# Editing a minibinder against an Acetobacteraceae thioesterase

The target is a thioesterase from Acetobacteraceae.

Target sequence: MANEPRLLSRATYRLWAQDRVRFGDTDRLGHVNNAKYATYFETARVELMQQVLPGPDSYFVIARIAIDFRAEIRELSTVDIGTAVTAIGRTSFTTGQAVFQGELCAATAEGVVVLVEAATRRPMPLPEALRQHLTTLAPVEG

Starting binder: RRIRLRADKDFATGRWTVVVEVEGFRSREEVRRFKREARRFKEKGYFPSLSVNEPEEGYLVINATTSDFEDVEELLAFLGR

The two are predicted to dock like this:
């Protein structure tokens, strides 16, 4: 099982995305709307998926999203989103993610991504090349 | 307030099952207001399946299903208010 405490550290992540906090993303007190956190995590997952394009005969499906909202993000600035692959199954892999603003970890997320064969719409085994790439994105130990 | 969301997609149907846990309310009045606002949110048609339960005092569990993940984003926007 993934170790949730390790998700709180920037050092855990090898894959990074960046997004901007806009006026439309915040309330009148400058706090980022909870819905935007989901968008930030999605941005980061898309970058992962672009590195591991499955080809025309298959596609990825998000099967699970879990989010723990920990702190508010404020001000017109950027956020950094770290993504790690915390588990690799036969037809799926699990991501662990966190949104940072400076040293502040504002939210963490877990996602399950399934590879689906287009012709049958059924889960299919992860190709070896994909598994090898996903292994390189494992959480950094220590 | 402390908020945790979990959404699971049923691969066969494409429907999402959503659970939200909310706690850390400052008063009974805040809980009552939240429940009224959640009822209004449900009645406006975003989440007809949405239910709110309070299995323990000051701890709310929201359950919903939807075929459109944008409905989950709308729920999160509501929760941030």
């Amino acid at each position: 099982m993934a170790n949730e405490p390790r998700l709180l550290s920037r050092a855990t992540y090898r894959l990074w995305a960046q997004d901007r906090v806009r006026f439309g993303d915040t309330d009148r007190l400058g706090h980022v709307n909870n819905a935007k956190y989901a968008t930030y995590f999605e941005t980061a997952r898309v970058e992962l998926m672009q590195q591991v394009l499955p080809g025309p005969d298959s596609y990825f499906v998000i099967a699970r999203i879990a989010i723990d909202f920990r702190a508010e993000i404020r001000e017109l600035s950027t956020v950094d989103i770290g993504t790690a692959v915390t588990a690799i199954g036969r037809t799926s892999f699990t991501t662990g993610q966190a949104v940072f603003q400076g040293e502040l970890c504002a939210a963490t997320a877990e996602g399950v991504v399934v590879l689906v064969e287009a012709a049958t719409r059924r889960p299919m085994p992860l190709p070896e090349a994909l598994r090898q790439h996903l292994t390189t994105l494992a959480p950094v130990e220590g | 307030r402390r908020i945790r969301l979990r959404a699971d997609k049923d691969f066969a149907t494409g429907r999402w099952t959503v659970v939200v846990e909310v706690e850390g309310f400052r008063s009974r009045e805040e809980v009552r207001r939240f429940k009224r606002e959640a009822r209004r949110f449900k009645e406006k048609g975003y989440f007809p399946s949405l239910s709110v339960n309070e299995p323990e005092e000051g701890y709310l569990v929201i359950n919903a299903t939807t075929s459109d993940f944008e409905d989950v984003e709308e729920l999160l926007a509501f929760l941030g208010r």

All structures and binding changes here are computed predictions, and none has been checked by measurement.

## 1. L76H

Predicted consequence of L76H: greatly weakened binding. Leu76, on the binder's second helix, rests against the target's Asn34, Ala35 and Phe69. Histidine keeps those neighbours, reaches Tyr37 and Ala38, and hydrogen-bonds to the Asn34 backbone. Those additions probably cannot pay for burying a polar ring in a spot suited to leucine. The starting design remains the incumbent, meaning the best design so far.

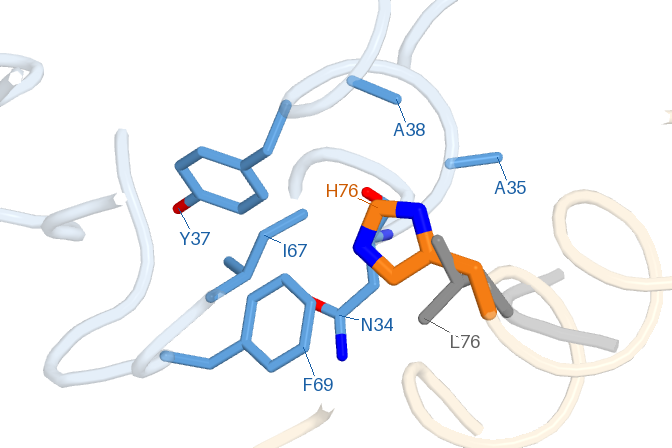
L76H beside target Asn34, Ala35, Tyr37, Ala38 and Phe69, with the old side chain gray, the new one orange and target residues blue. The close-ups each come from a single predicted structure, whose polar contacts are dashed; the description keeps to bonds found in a majority of the models.

## 2. L76D

The binding outlook for L76D is strongly negative in the model. Aspartate gives up leucine's contacts with target Asn34 and Ala35, lies against Lys36, Ala38 and Phe69, and hydrogen-bonds to the backbone of Tyr37 and Ala38. Binder Leu79 also meets target Phe69. Stripping water from a carboxylate is costly, and together with histidine this suggests that the position needs a nonpolar side chain. Leucine stays.

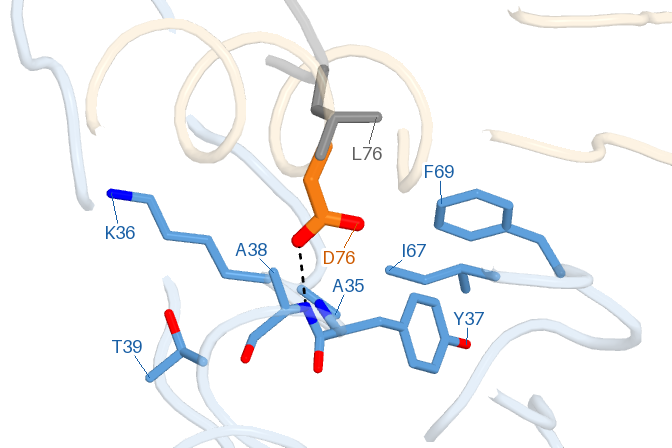
L76D with target Ala35, Lys36, Tyr37, Ala38 and Phe69.

## 3. A77S

What happens to predicted binding with A77S is that it stays put. Ala77, also on the second helix, only grazes target Asn33 and Ala35. Serine adds a hydrogen bond to Asn33, but at the rim of an interface such a bond may merely replace one with water. The edit is not kept.

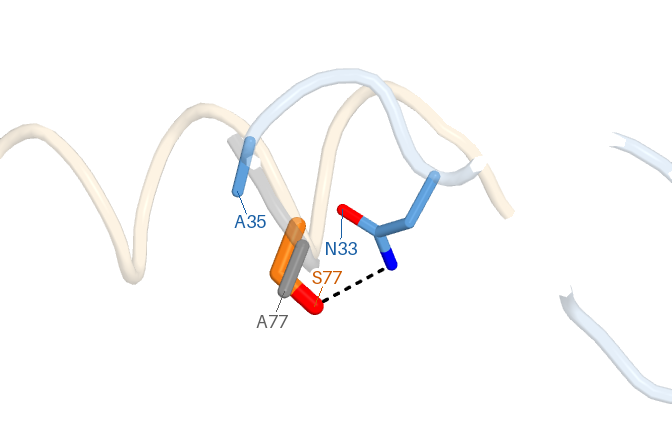
A77S with target Asn33 and Ala35.

## 4. R6I

The computed annotation for R6I is affinity-neutral. Arg6, on the binder's first strand, lies against target Arg64 and Ala66, putting like charges close together. Isoleucine removes that repulsion and keeps the Ala66 contact, but no longer touches Arg64. Meanwhile binder Arg4 picks up target Met1 and Asn3 and comes near Arg64 itself, so the repulsion may simply have moved. The incumbent stands.

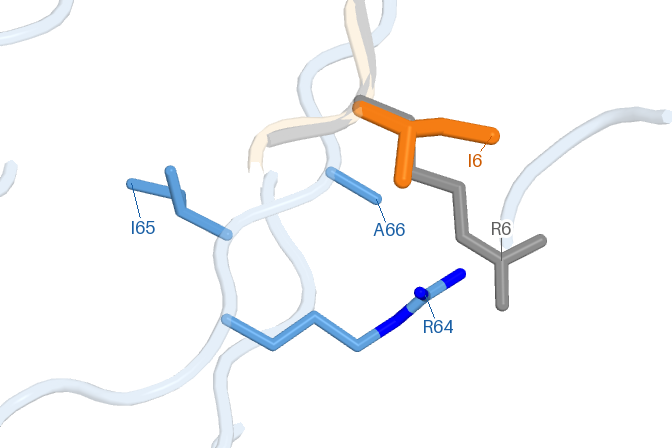
R6I with target Arg64, Ile65 and Ala66.

## 5. R4Y

The model says R4Y leaves the interface with the target about as strong as before. Arg4, on the first strand, leans on target Asp68, while tyrosine spreads across Ala66, Ile67 and Asp68. The broader coverage brings no clear benefit, perhaps because it replaces a positive charge beside an acid. Arginine is retained.

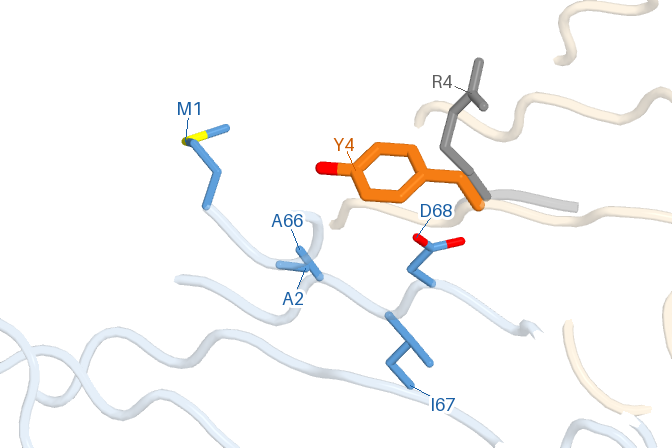
R4Y with target Ala66, Ile67 and Asp68.

## 6. K9P

K9P is expected to weaken binding severely. Lys9 touches target Ala63 and makes a backbone hydrogen bond with it, part of the pairing between the binder's first strand and a target strand. The mutant yields no reliable bound structure, so its contacts cannot be read. Proline lacks an amide hydrogen and restricts the backbone, which plausibly disrupts the pairing. The edit is dropped.

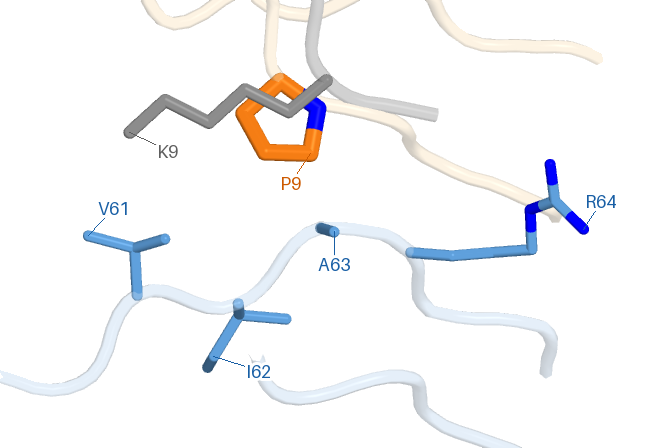
K9P with target Val61, Ile62, Ala63 and Arg64.

## 7. F69M

Predicted consequence of F69M: preserved binding. The binder's own Phe69, on its second helix, sits against target Ile65, whereas methionine only brushes that residue. Close aromatic packing here seems dispensable, at least when the replacement is still hydrophobic. With nothing gained, the incumbent keeps phenylalanine.

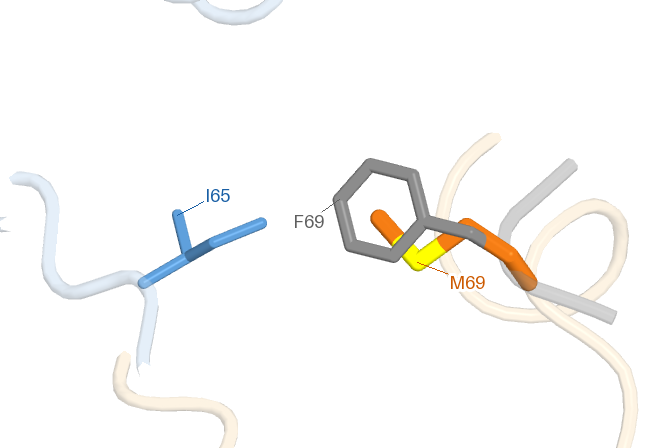
Binder edit F69M with target Ile65.

## 8. A7E

For A7E, the modelled binding outlook is sharply negative. Ala7, in the first strand, shares a backbone hydrogen bond with target Ile65. With glutamate, the model cannot place the binder convincingly. A longer, charged side chain next to a hydrophobic isoleucine is a likely cause, though this mutant cannot separate size from charge. Alanine stays.

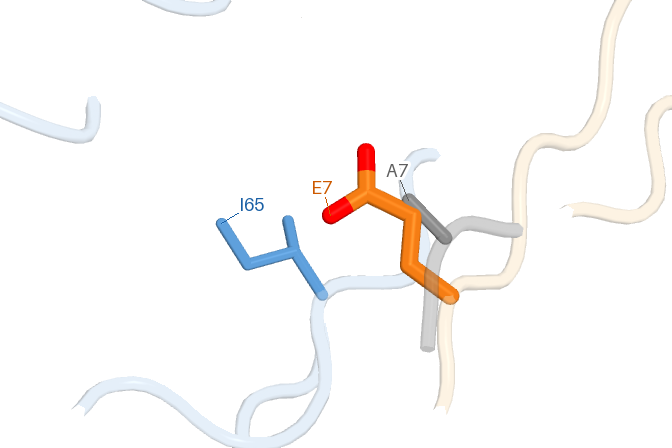
A7E with target Ile65.

## 9. F11A

With F11A, predicted binding holds about level. Phe11, in the loop after the binder's first strand, touches target Val61, and alanine makes no lasting contact with the target. Losing a whole ring at so little cost suggests that this contact contributes little in the starting design. The edit is not carried forward.

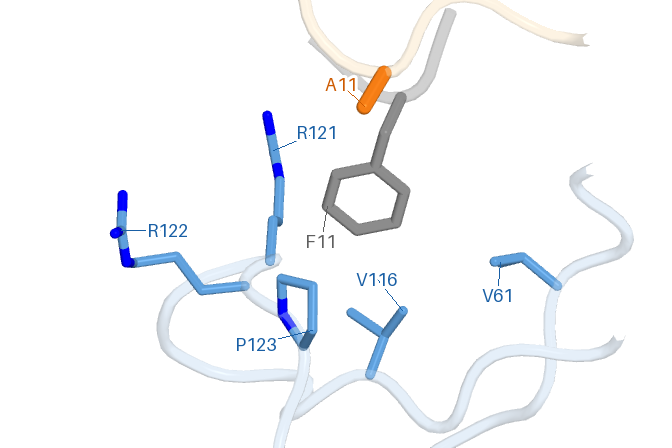
F11A with target Val61, Val116, Arg121, Arg122 and Pro123.

## 10. I3M

Annotation for I3M: predicted to be affinity-enhancing. Ile3, near the beginning of the first strand, lies against target Phe69 and hydrogen-bonds to it through the backbone. Methionine keeps both interactions and also reaches target Asn34, while binder Leu5 settles against target Ile67. The longer, unbranched side chain may fit around the aromatic ring more easily and help the strand seat itself. This mutant becomes the incumbent.

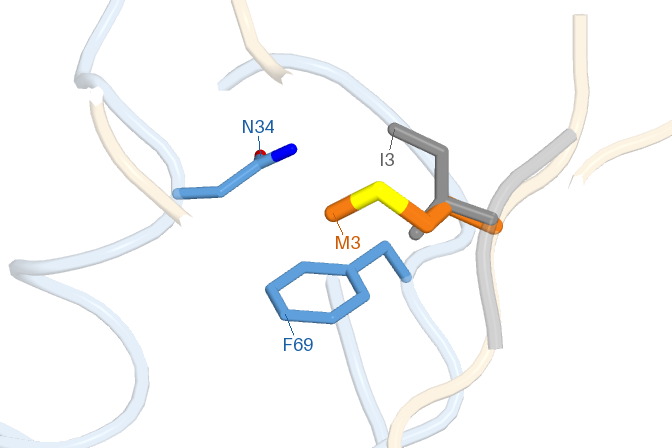
I3M with target Asn34 and Phe69.

## 11. K9L

According to the model, K9L leaves the interface with the target intact, with no real gain over the I3M incumbent. Leucine keeps lysine's backbone hydrogen bond and packing with target Ala63. Elsewhere, binder Ala77 gains a backbone hydrogen bond to target Asn33. Set beside proline, this suggests that position 9 matters for its backbone more than its charge. The edit is not kept.

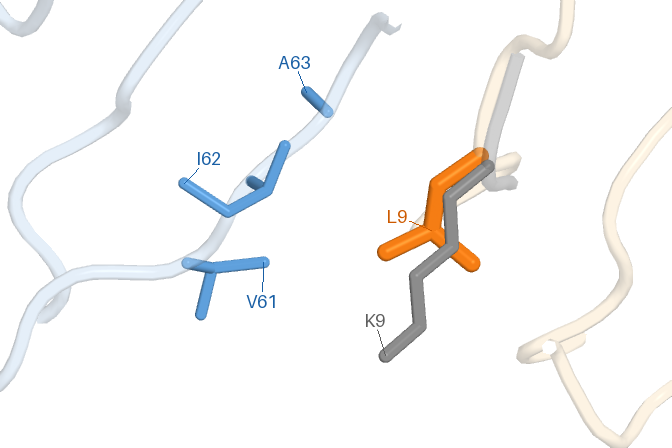
K9L with target Val61, Ile62 and Ala63.

## 12. R6E

R6E is expected to weaken binding. Glutamate turns the binder's repulsion with target Arg64 into a salt bridge, which looks attractive on paper. However, binder Arg4 now comes near Arg64, and binder Leu5 loses its packing on target Ile67. An exposed salt bridge may be worth less than that shift costs. Since isoleucine did not help either, relieving the repulsion at position 6 seems to offer little. Arginine remains.

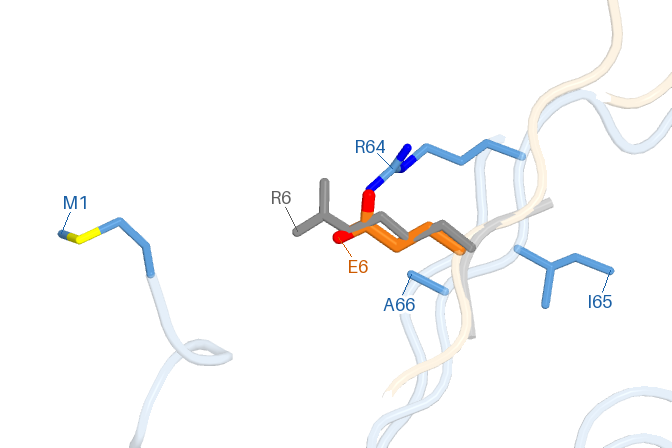
R6E with target Met1, Arg64, Ile65 and Ala66.

## 13. A7L

Predicted consequence of A7L: much weaker binding. Leucine keeps alanine's backbone hydrogen bond to target Ile65 and adds side-chain contact with it, but binder Phe69 loses its own contact with Ile65. That loss alone is unlikely to explain the drop, because F69M loosened the same contact harmlessly. With both glutamate and leucine faring badly, the simplest inference is that position 7 has room only for a small side chain. Alanine is retained.

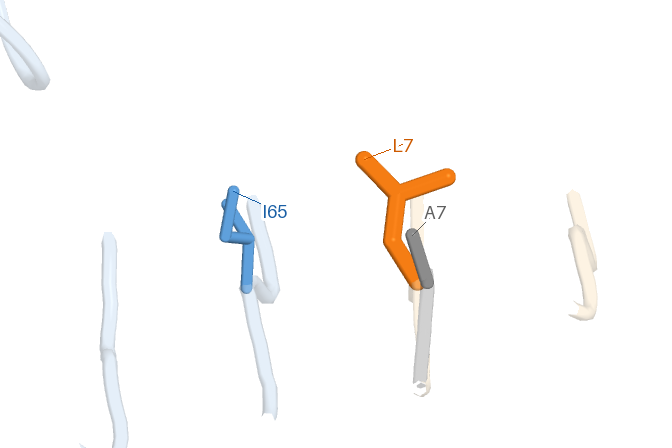
A7L with target Ile65.

## 14. K9A

The computed binding outlook for K9A is likely neutral. Even alanine preserves the packing and backbone hydrogen bond that lysine makes with target Ala63. Most of the lysine side chain therefore appears unnecessary for this strand pairing. The incumbent is unchanged.

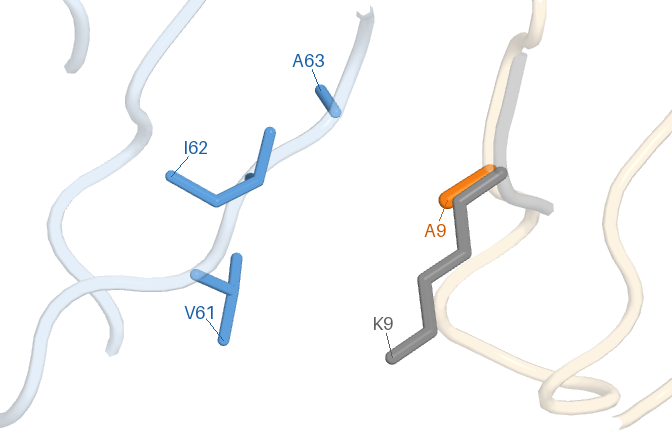
K9A with target Val61, Ile62 and Ala63.

## 15. E73K

What happens to predicted binding with E73K is that it goes up. Glu73, on the binder's second helix, hardly reaches target Ala35 and Thr39. Lysine lies along Ala38, hydrogen-bonds to Thr39 and forms a salt bridge with Glu42. Its hydrocarbon stem and positive tip appear to suit this target helix much as an acid cannot.

Binder Trp16 also gains contact with target Ile65, while binder Met3 lets go of Asn34 and binder Leu76 lets go of Ala35, so those lost contacts seem expendable. The mutant, carrying I3M and E73K, becomes the incumbent.

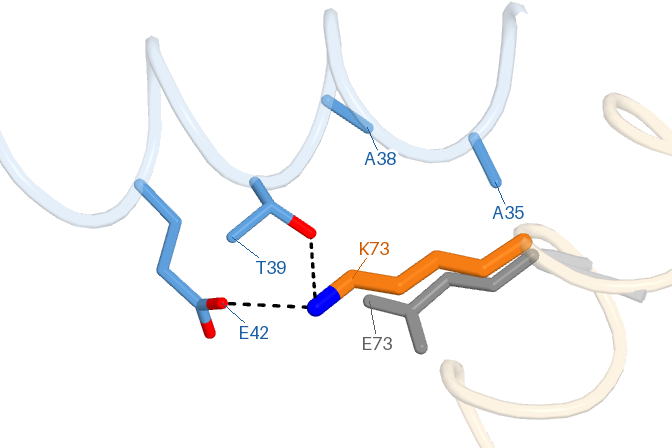
E73K with target Ala35, Ala38, Thr39 and Glu42.

## 16. K44E

K44E is annotated as affinity-neutral in the prediction. Position 44 is on the binder's first helix, where neither lysine nor glutamate keeps any contact with the target. A charge reversal away from the interface has little to act on, which fits the result. The edit is left out.

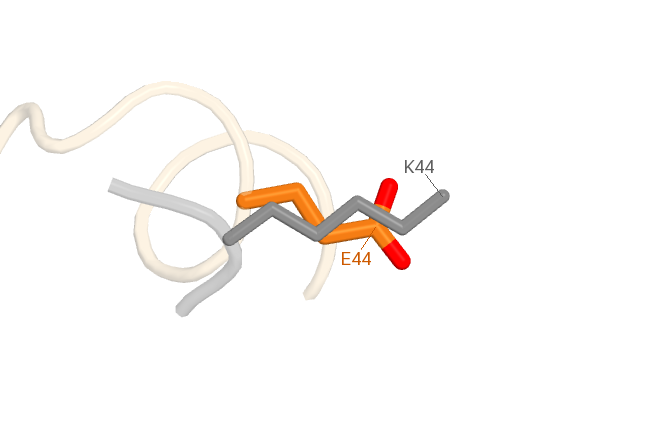
K44E, with no target residue close enough to be drawn.

## 17. K9F

The model says K9F leaves the strength of the interface essentially unchanged. Like lysine, phenylalanine touches target Ala63 and keeps the backbone hydrogen bond, but its ring finds no new partner. Small, aliphatic, aromatic and charged residues all serve here, consistent with a role played mainly by the backbone. Lysine stays.

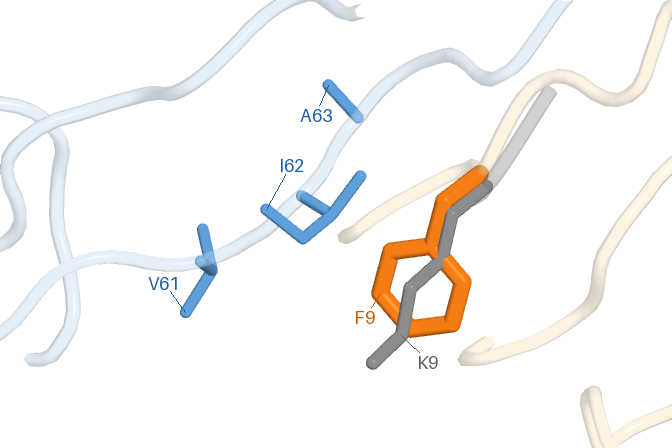
K9F with target Val61, Ile62 and Ala63.

## The best design and what this target wants

The best design carries I3M and E73K. It is predicted to bind far better than the starting design, and its interface is modelled with confidence.

Final binder: RRMRLRADKDFATGRWTVVVEVEGFRSREEVRRFKREARRFKEKGYFPSLSVNEPEEGYLVINATTSDFEDVKELLAFLGR

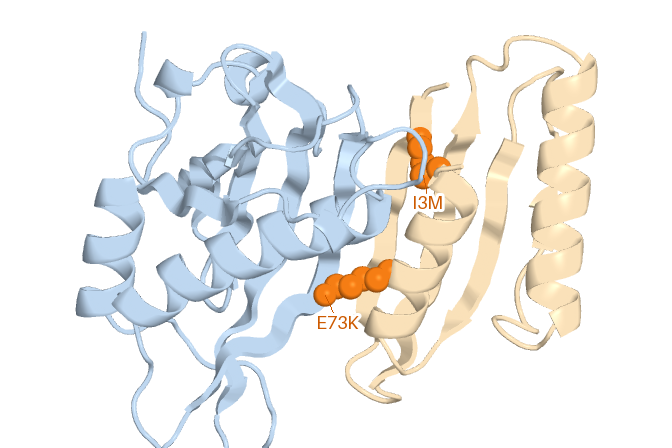
The final complex, with the target pale blue, the binder pale orange and the side chains that differ from the start as orange spheres.

The predictions favor a binder strand paired along the target's strand, with backbone hydrogen bonds from binder positions 3, 5, 7 and 9 to target Phe69, Ile67, Ile65 and Ala63, respectively. Position 3 prefers methionine to isoleucine, position 5 packs a leucine against Ile67, and position 7 appears to need something as small as alanine. Position 9 accepts every side chain tried except proline. Alongside, binder Arg2 and Asp8 form salt bridges with target Asp68 and Arg64, and binder Trp16 covers Ile62, Ala63 and Ile65, though none of these binder residues was edited.

On the binder's second helix, the predictions favor nonpolar leucine at position 76, against target Asn34 and Phe69, and a long, positive lysine at position 73, reaching Thr39 and Glu42. The edits tried at binder positions 4, 11, 44, 69 and 77 make little difference, although Phe11 also touches target Ala63, Val114 and Pro123 in the final model and was not retested there.

The changes to avoid, going by the predictions, are polar or charged residues at binder position 76, larger side chains at 7, proline at 9 and glutamate at 6. A new hydrogen bond or salt bridge is no guarantee of improvement here if it disturbs the strand pairing or the hydrophobic fit around it.